Editing a nanobody against an Agromyces nuclear transport factor 2 family protein

The target, a nuclear transport factor 2 family protein from Agromyces: MSTAAVAERNAAIVERFYESERRRDLETWASLWHPAGRQTFPFSKESEVRGINDLRRVTARKFEVRPPYEIHTRVEAFADPHRVLARLRLVMTVPAGAEVNIWCVFHFDDDGRVLEVEEMLDTASAPPVPQ

The starting nanobody, numbered sequentially along its chain: QVQLQESGGGLVQPGGSLRLSCAASGRNFILYAMSWFRQAPGKEREFVAVAGGGGGRTFYADSVQGRFTVSRDDAKNTVYLQMNSLKPEDTAVYYCAIKFAFSSYPGYDYWGQGTQVTVSA

In silico complex, binder last:
């Protein structure tokens, strides 16, 4: 595939990734991963979720307990077509209109499977604790 | 900074009830999941229950389903664990823990110091 075709494919996979998250569709979400894929957290201490079994287990719990929100995605390319930036803006209903920003860098193998997602969460957007 | 303080532990007979509280301070926790864990002597810490933030749902470990109820008062930044039909197997130190609800990280951001629950015949 050309560099441009690879980039277009991988960007579409990122859009499908977040559509599966909107729908809490664990089976579709999991199908996008390489079996040895991992989710990493560069701004969190010593953390990752490695391998499809743990990715499924962790994400199933997330889908079960998380609040309702809208996910607004902006997908941006790198010069390296195997990398994709997803900029997420989550819009809450409780409290109404609160927003959370999350940036994720996706890493793909040659076959378009997700090898890694680096999740960078902006906790500065969280509301301050009442005094 | 962020502080979590559990209370309400104690000694109780089998079949009795206790209500645990965990008061959180230092930040607004409406967007945080609030959870209870427990650790019995010589055992690993295990999940008990979670109250999701921002309109999220509750979830329970199988071993406590139907006996324990988790709830929260967001105005007070406080999570509760109502424990009914207590068994000797429920004897443990109970910890509250909280995490930002939107992170995919499975770990918890803050932990309390624990409160002892003892169920003895």
């Amino acid at each position: 595939m050309s560099t441009a075709a690879v980039a277009e494919r991988n960007a579409a996979i990122v859009e499908r990734f977040y559509e599966s998250e909107r729908r809490r569709d664990l089976e579709t979400w999991a199908s996008l991963w390489h079996p040895a894929g991992r989710q990493t957290f560069p701004f969190s201490k010593e953390s990752e979720v490695r391998g499809i079994n743990d990715l499924r287990r962790v994400t199933a719990r997330k889908f079960e307990v998380r609040p309702p929100y809208e996910i607004h995605t902006r997908v941006e390319a790198f010069a390296d077509p195997h990398r994709v930036l997803a900029r997420l803006r989550l819009v809450m209903t409780v409290p109404a209109g609160a927003e959370v920003n999350i940036w994720c860098v996706f890493h793909f193998d040659d076959d378009g499977r997700v090898l890694e997602v680096e999740e960078m969460l902006d906790t500065a957007s969280a509301p301050p604790v009442p005094q | 900074q962020v502080q979590l303080q559990e209370s309400g532990g104690g000694l109780v007979q089998p079949g009795g009830s206790l209500r645990l509280s965990c008061a959180a301070s230092g930040r607004n926790f409406i967007l945080y999941a609030m959870s209870w864990f427990r650790q019995a002597p010589g055992k690993e810490r295990e999940f008990v229950a979670v109250a999701g933030g921002g309109g999220g749902r509750t979830f329970y470990a199988d071993s406590v389903q139907g006996r324990f109820t988790v709830s929260r008062d967001d105005a007070k930044n406080t999570v509760y664990l109502q424990m009914n039909s207590l068994k000797p197997e429920d004897t443990a130190v109970y910890y509250c823990a909280i995490k930002f609800a939107f992170s995919s990280y499975p770990g918890y951001d803050y932990w309390g110091q624990g409160t002892q629950v003892t169920v003895s015949a």

All structures and changes in binding described here are computed predictions, and none comes from an experiment.

1. Q: Binder S104, in CDR3, lies against target F41 and hydrogen bonds to K62 and E119, with a backbone bond to E119 as well. What does S104M do?

A: Predicted binding is weaker, so the starting design remains the baseline. The mutant cannot be placed reliably on the target. Methionine is longer and has no hydroxyl, so it probably suits this charged spot less well than serine.

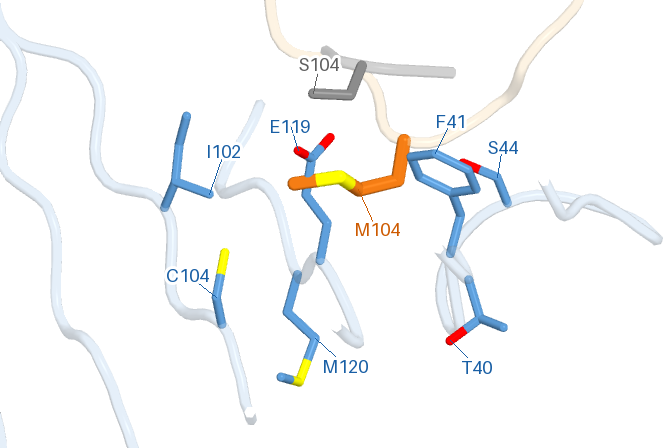
S104M laid onto the baseline's pose, with the old side chain gray, the new one orange and target residues, including F41, I102 and E119, blue. Throughout, dashed lines are the polar contacts of just the one model drawn; only those that persist from model to model count as bonds in the text.

2. Q: In CDR1, binder I30 rests on target P95. How does I30A fare?

A: It is disfavored by the calculation. A30 keeps no consistent contact with the target. Binder R57 loses its backbone hydrogen bond with target V65, although it now touches target E64, and binder P106 reaches target F41. Alanine is likely too short to cover the nonpolar proline ring.

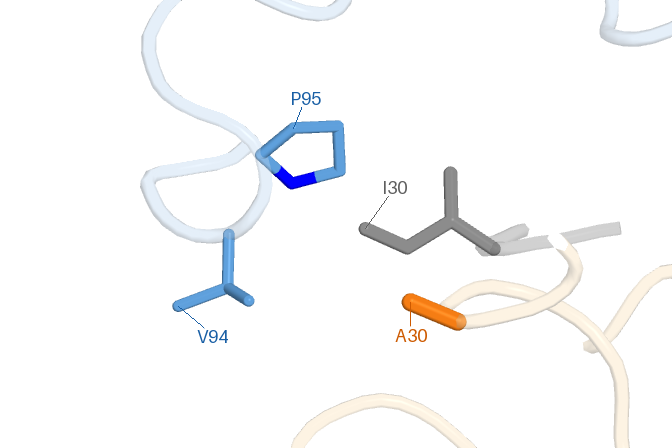
I30A beside target V94 and P95.

3. Q: Binder G54, in CDR2, only grazes target P67, P68 and V94. What follows from G54E?

A: The predicted effect is negative. E54 meets target V94, and binder A101 and S103 gain backbone hydrogen bonds to target R66. However, binder L31 loses target M92 and binder F102 loses target V100. A side chain here may shift the neighboring loops at the expense of hydrophobic packing.

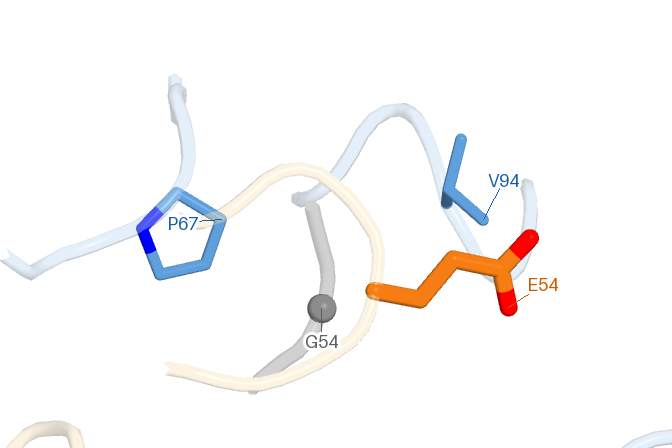
G54E with target P67 and V94.

4. Q: G54V gives the same binder glycine, at the fringe of target P67, P68 and V94, a nonpolar side chain. How does it compare with the baseline?

A: This mutant is expected to be a weaker binder. V54 contacts target V94, binder R57 bonds to the backbone of target E64, and binder P106 reaches target F41. These gains do not explain the result. The loop may need a backbone shape that glycine adopts most easily.

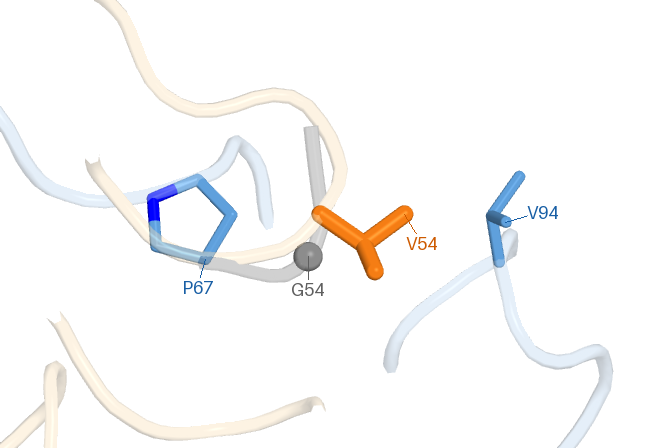
G54V with target P67 and V94.

5. Q: Binder N28, in CDR1, lies against V129 and P130 in the target's tail. What is the effect of N28D?

A: Predicted binding is much weaker, and no dependable bound arrangement emerges. Aspartate is about the size of asparagine, so the likely trouble is its charge beside nonpolar residues, or the loss of the amide's hydrogen bond donor.

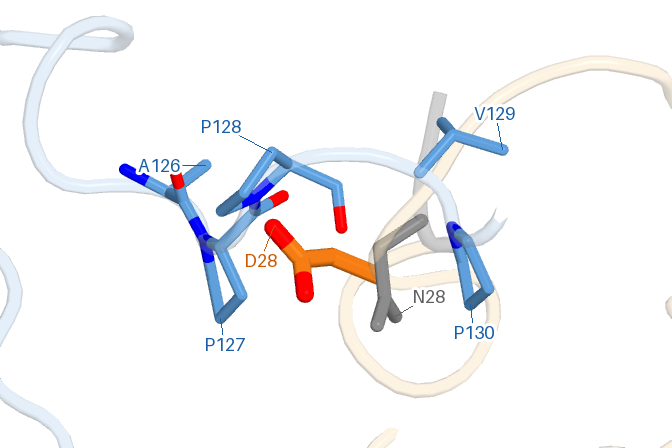
N28D laid onto the baseline's pose, near target P127, V129 and P130.

6. Q: Binder F59, in CDR2, leans on R61 and E64 of a target helix. What happens with F59P?

A: The predicted effect is about neutral, and the baseline keeps F59. P59 touches target E64 and V65. Binder R57 trades its backbone bond with target V65 for contact with E64, and binder S104 reaches target Q39. The aromatic ring seems dispensable, perhaps because gains offset losses.

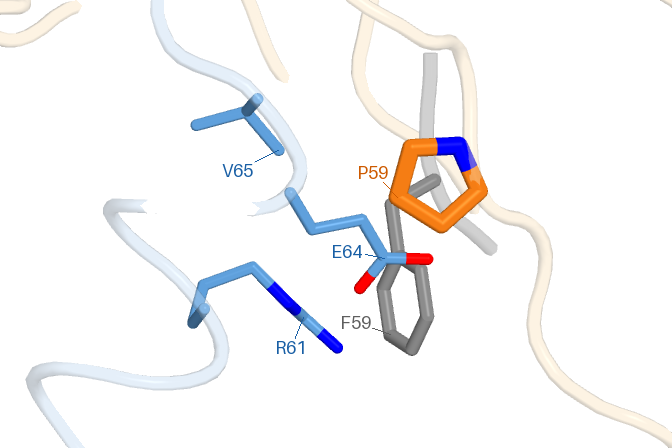
F59P beside target R61, E64 and V65.

7. Q: Binder G52, in CDR2, makes only glancing contact with target V65. How does G52R fare?

A: The calculation strongly disfavors it and gives no trustworthy placement of the nanobody. A long, charged side chain may not fit here, and it could be repelled by nearby target K62 and R66.

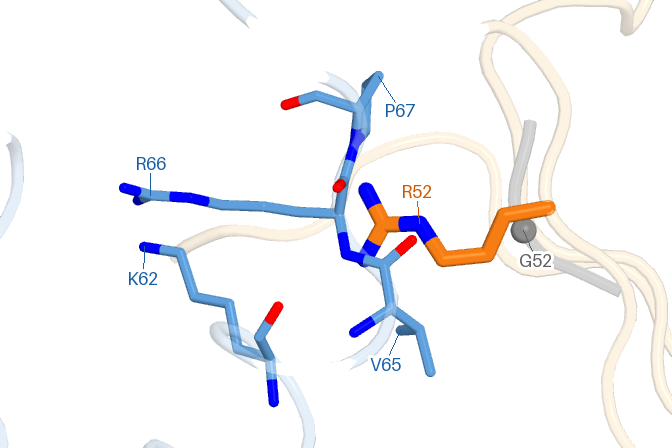
G52R laid onto the baseline's pose, among target K62, V65, R66 and P67.

8. Q: N28Y puts an aromatic ring where the binder's asparagine meets target V129 and P130. What is predicted?

A: The mutant is expected to be a far weaker binder. Its position on the target is too uncertain to assign contacts. With both aspartate and tyrosine disfavored, asparagine's small, neutral amide may be needed to shape CDR1 or fit against the tail.

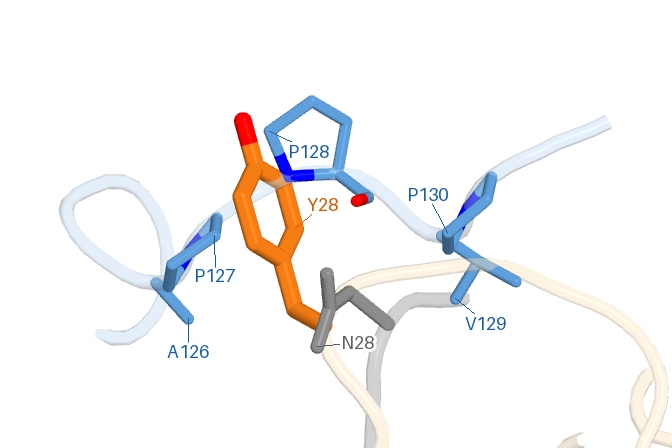
N28Y laid onto the baseline's pose, near target P127, V129 and P130.

9. Q: Binder L31, in CDR1, touches target M92 on a strand and P127 in the tail. What does L31I do?

A: Predicted binding is weaker. I31 keeps both partners and binder I30 gains target V94, but binder R57 loses its backbone bond with target V65. Isoleucine branches closer to the backbone than leucine, which may alter how the nanobody sits.

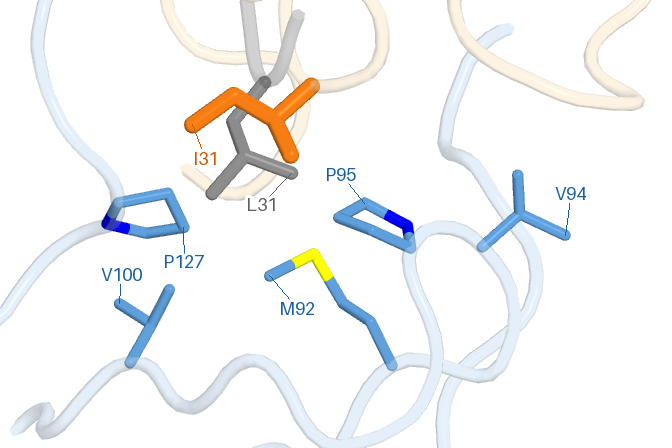
L31I among target M92, V94, P95 and P127.

10. Q: Binder G56, in CDR2, skims target V65, R66 and P67. What comes of G56W?

A: Predicted binding is essentially unchanged, and the edit is not kept. W56 and binder R57 settle against target V65, and binder I30 moves from target P95 to V129. Binder L31 loses target M92, and binder F102 loses target P67. The new packing probably just compensates for the old.

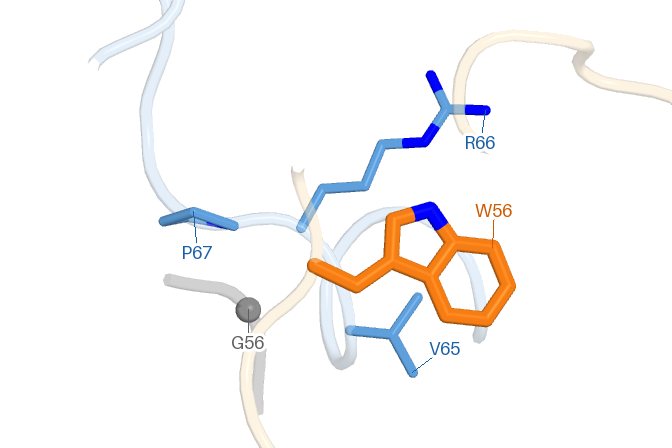
G56W beside target V65, R66 and P67.

11. Q: L31M replaces the binder leucine that contacts target M92 and P127 with an unbranched side chain. How does it fare?

A: The predicted effect is positive, and this mutant becomes the baseline. M31 keeps both partners and adds target P95. Binder I30 gains target V94, binder R57 bonds to the backbone of target E64, and binder A101 forms a backbone bond to target R66, while binder F102 loses target V100. Flexible methionine probably conforms better to this hydrophobic patch.

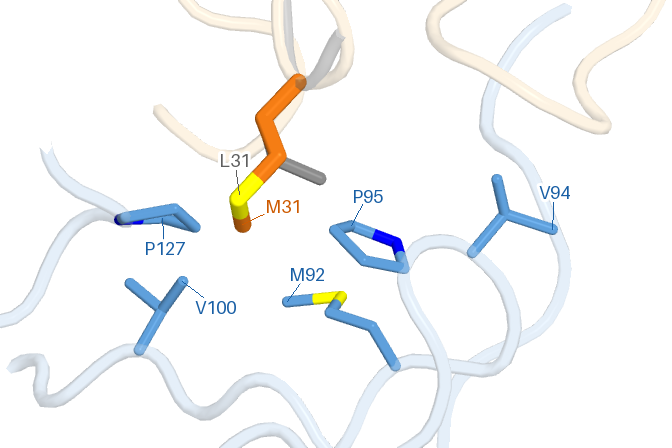
L31M among target M92, V94, P95 and P127.

12. Q: Binder F102, in CDR3, now sits among target R66, P67, Y69, L90 and M92, with a backbone hydrogen bond to R66. What does F102W do?

A: It is favored by the calculation and joins L31M in the baseline. W102 retains all these contacts and also reaches target V100. The larger ring likely fills this mostly hydrophobic pocket more completely.

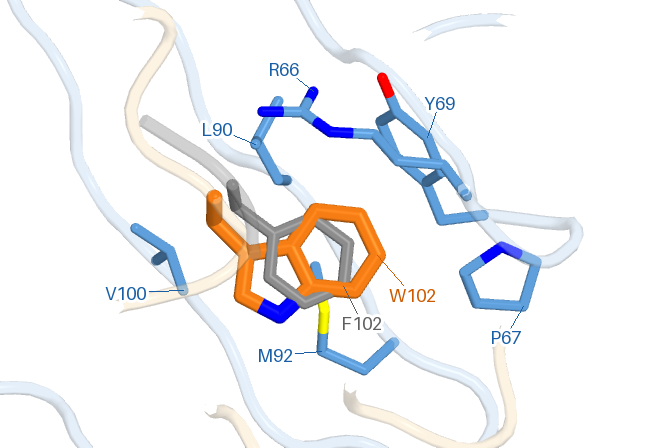
F102W among target R66, P67, Y69, L90, M92 and V100.

13. Q: In this baseline, binder G54 lightly brushes target P67 and V94. What is the effect of G54W?

A: A weaker binder is expected. W54 spreads over target M92, P95, G97, A98 and P127 and bonds to the backbone of P95. Binder N28 and I30 gain contacts with the target's tail, but I30 loses target V94 and P95, and binder M31 loses target M92. Tryptophan seems to displace CDR1, and, like glutamate and valine, it may strain a loop suited to glycine.

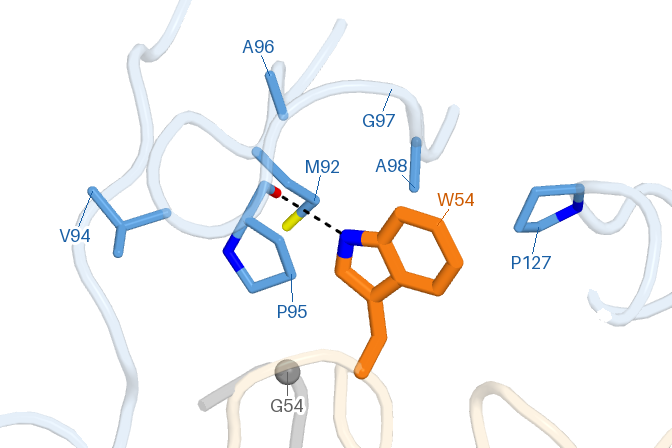
G54W with target M92, P95, G97, A98 and P127.

14. Q: Binder M31 lies against target M92, P95 and P127. What happens with M31I?

A: The predicted effect is strongly negative, so M31 stays. I31 makes only faint contact with target M92, V94 and P95. As with L31I, branching next to the backbone seems a poor fit, and isoleucine also lacks methionine's reach.

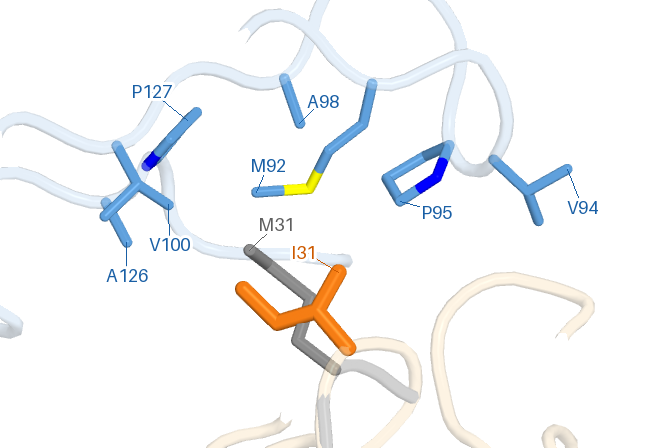
M31I among target M92, V94, P95 and P127.

15. Q: F59Y adds a hydroxyl to the binder ring that rests on target R61 and E64. How does it compare with the baseline?

A: The calculation has no clear preference, and F59 stays. Y59 touches the same residues, while binder R57 loses a hydrogen bond to the backbone of target F63. Together with F59P, this suggests a tolerant position.

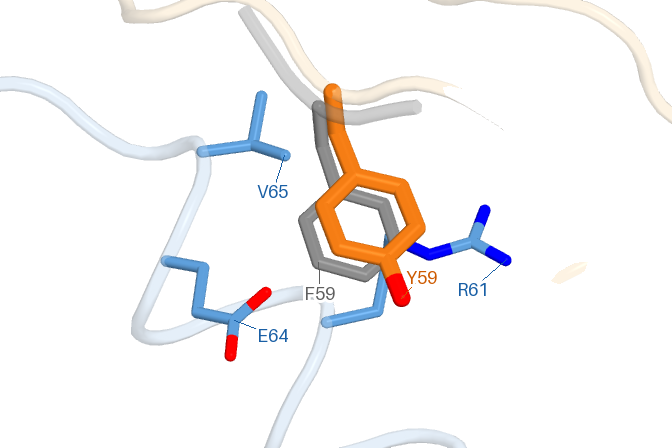
F59Y beside target R61, E64 and V65.

The best design carries L31M and F102W, has a confidently modelled interface and is expected to be a much stronger binder than the start: QVQLQESGGGLVQPGGSLRLSCAASGRNFIMYAMSWFRQAPGKEREFVAVAGGGGGRTFYADSVQGRFTVSRDDAKNTVYLQMNSLKPEDTAVYYCAIKFAWSSYPGYDYWGQGTQVTVSA

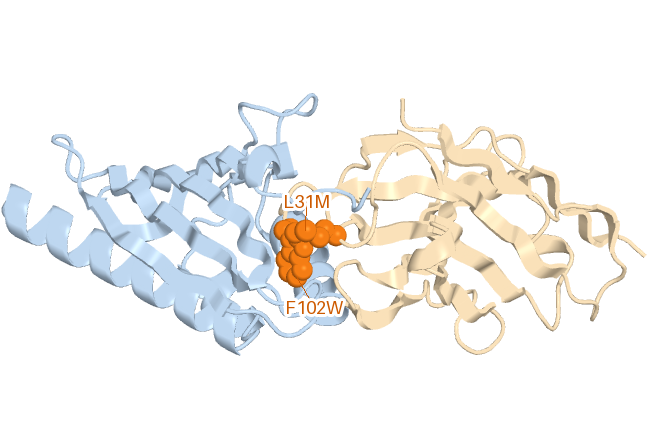
The final complex, with the target pale blue, the binder pale orange and the side chains from L31M and F102W as orange spheres.

Against this target, the predictions favor fuller hydrophobic packing at existing contacts: a large aromatic at binder position 102 for the pocket around target Y69, L90, M92 and V100, and flexible methionine at 31 against target M92, P95 and P127. They also favor keeping a sizable nonpolar residue at binder position 30, asparagine at 28, and a small hydrogen-bonding serine at 104 beside target K62 and E119. In the model, binder R57, A101 and S103 supply further hydrogen bonds and F100, Y105 and P106 add packing, though no edit tests them.

Binder position 59 accepts proline or tyrosine, and 56 accepts tryptophan, without predicted gain. The predictions disfavor isoleucine at 31, alanine at 30, methionine at 104, aspartate or tyrosine at 28, arginine in place of G52, and every replacement tried for G54, even those that add contacts.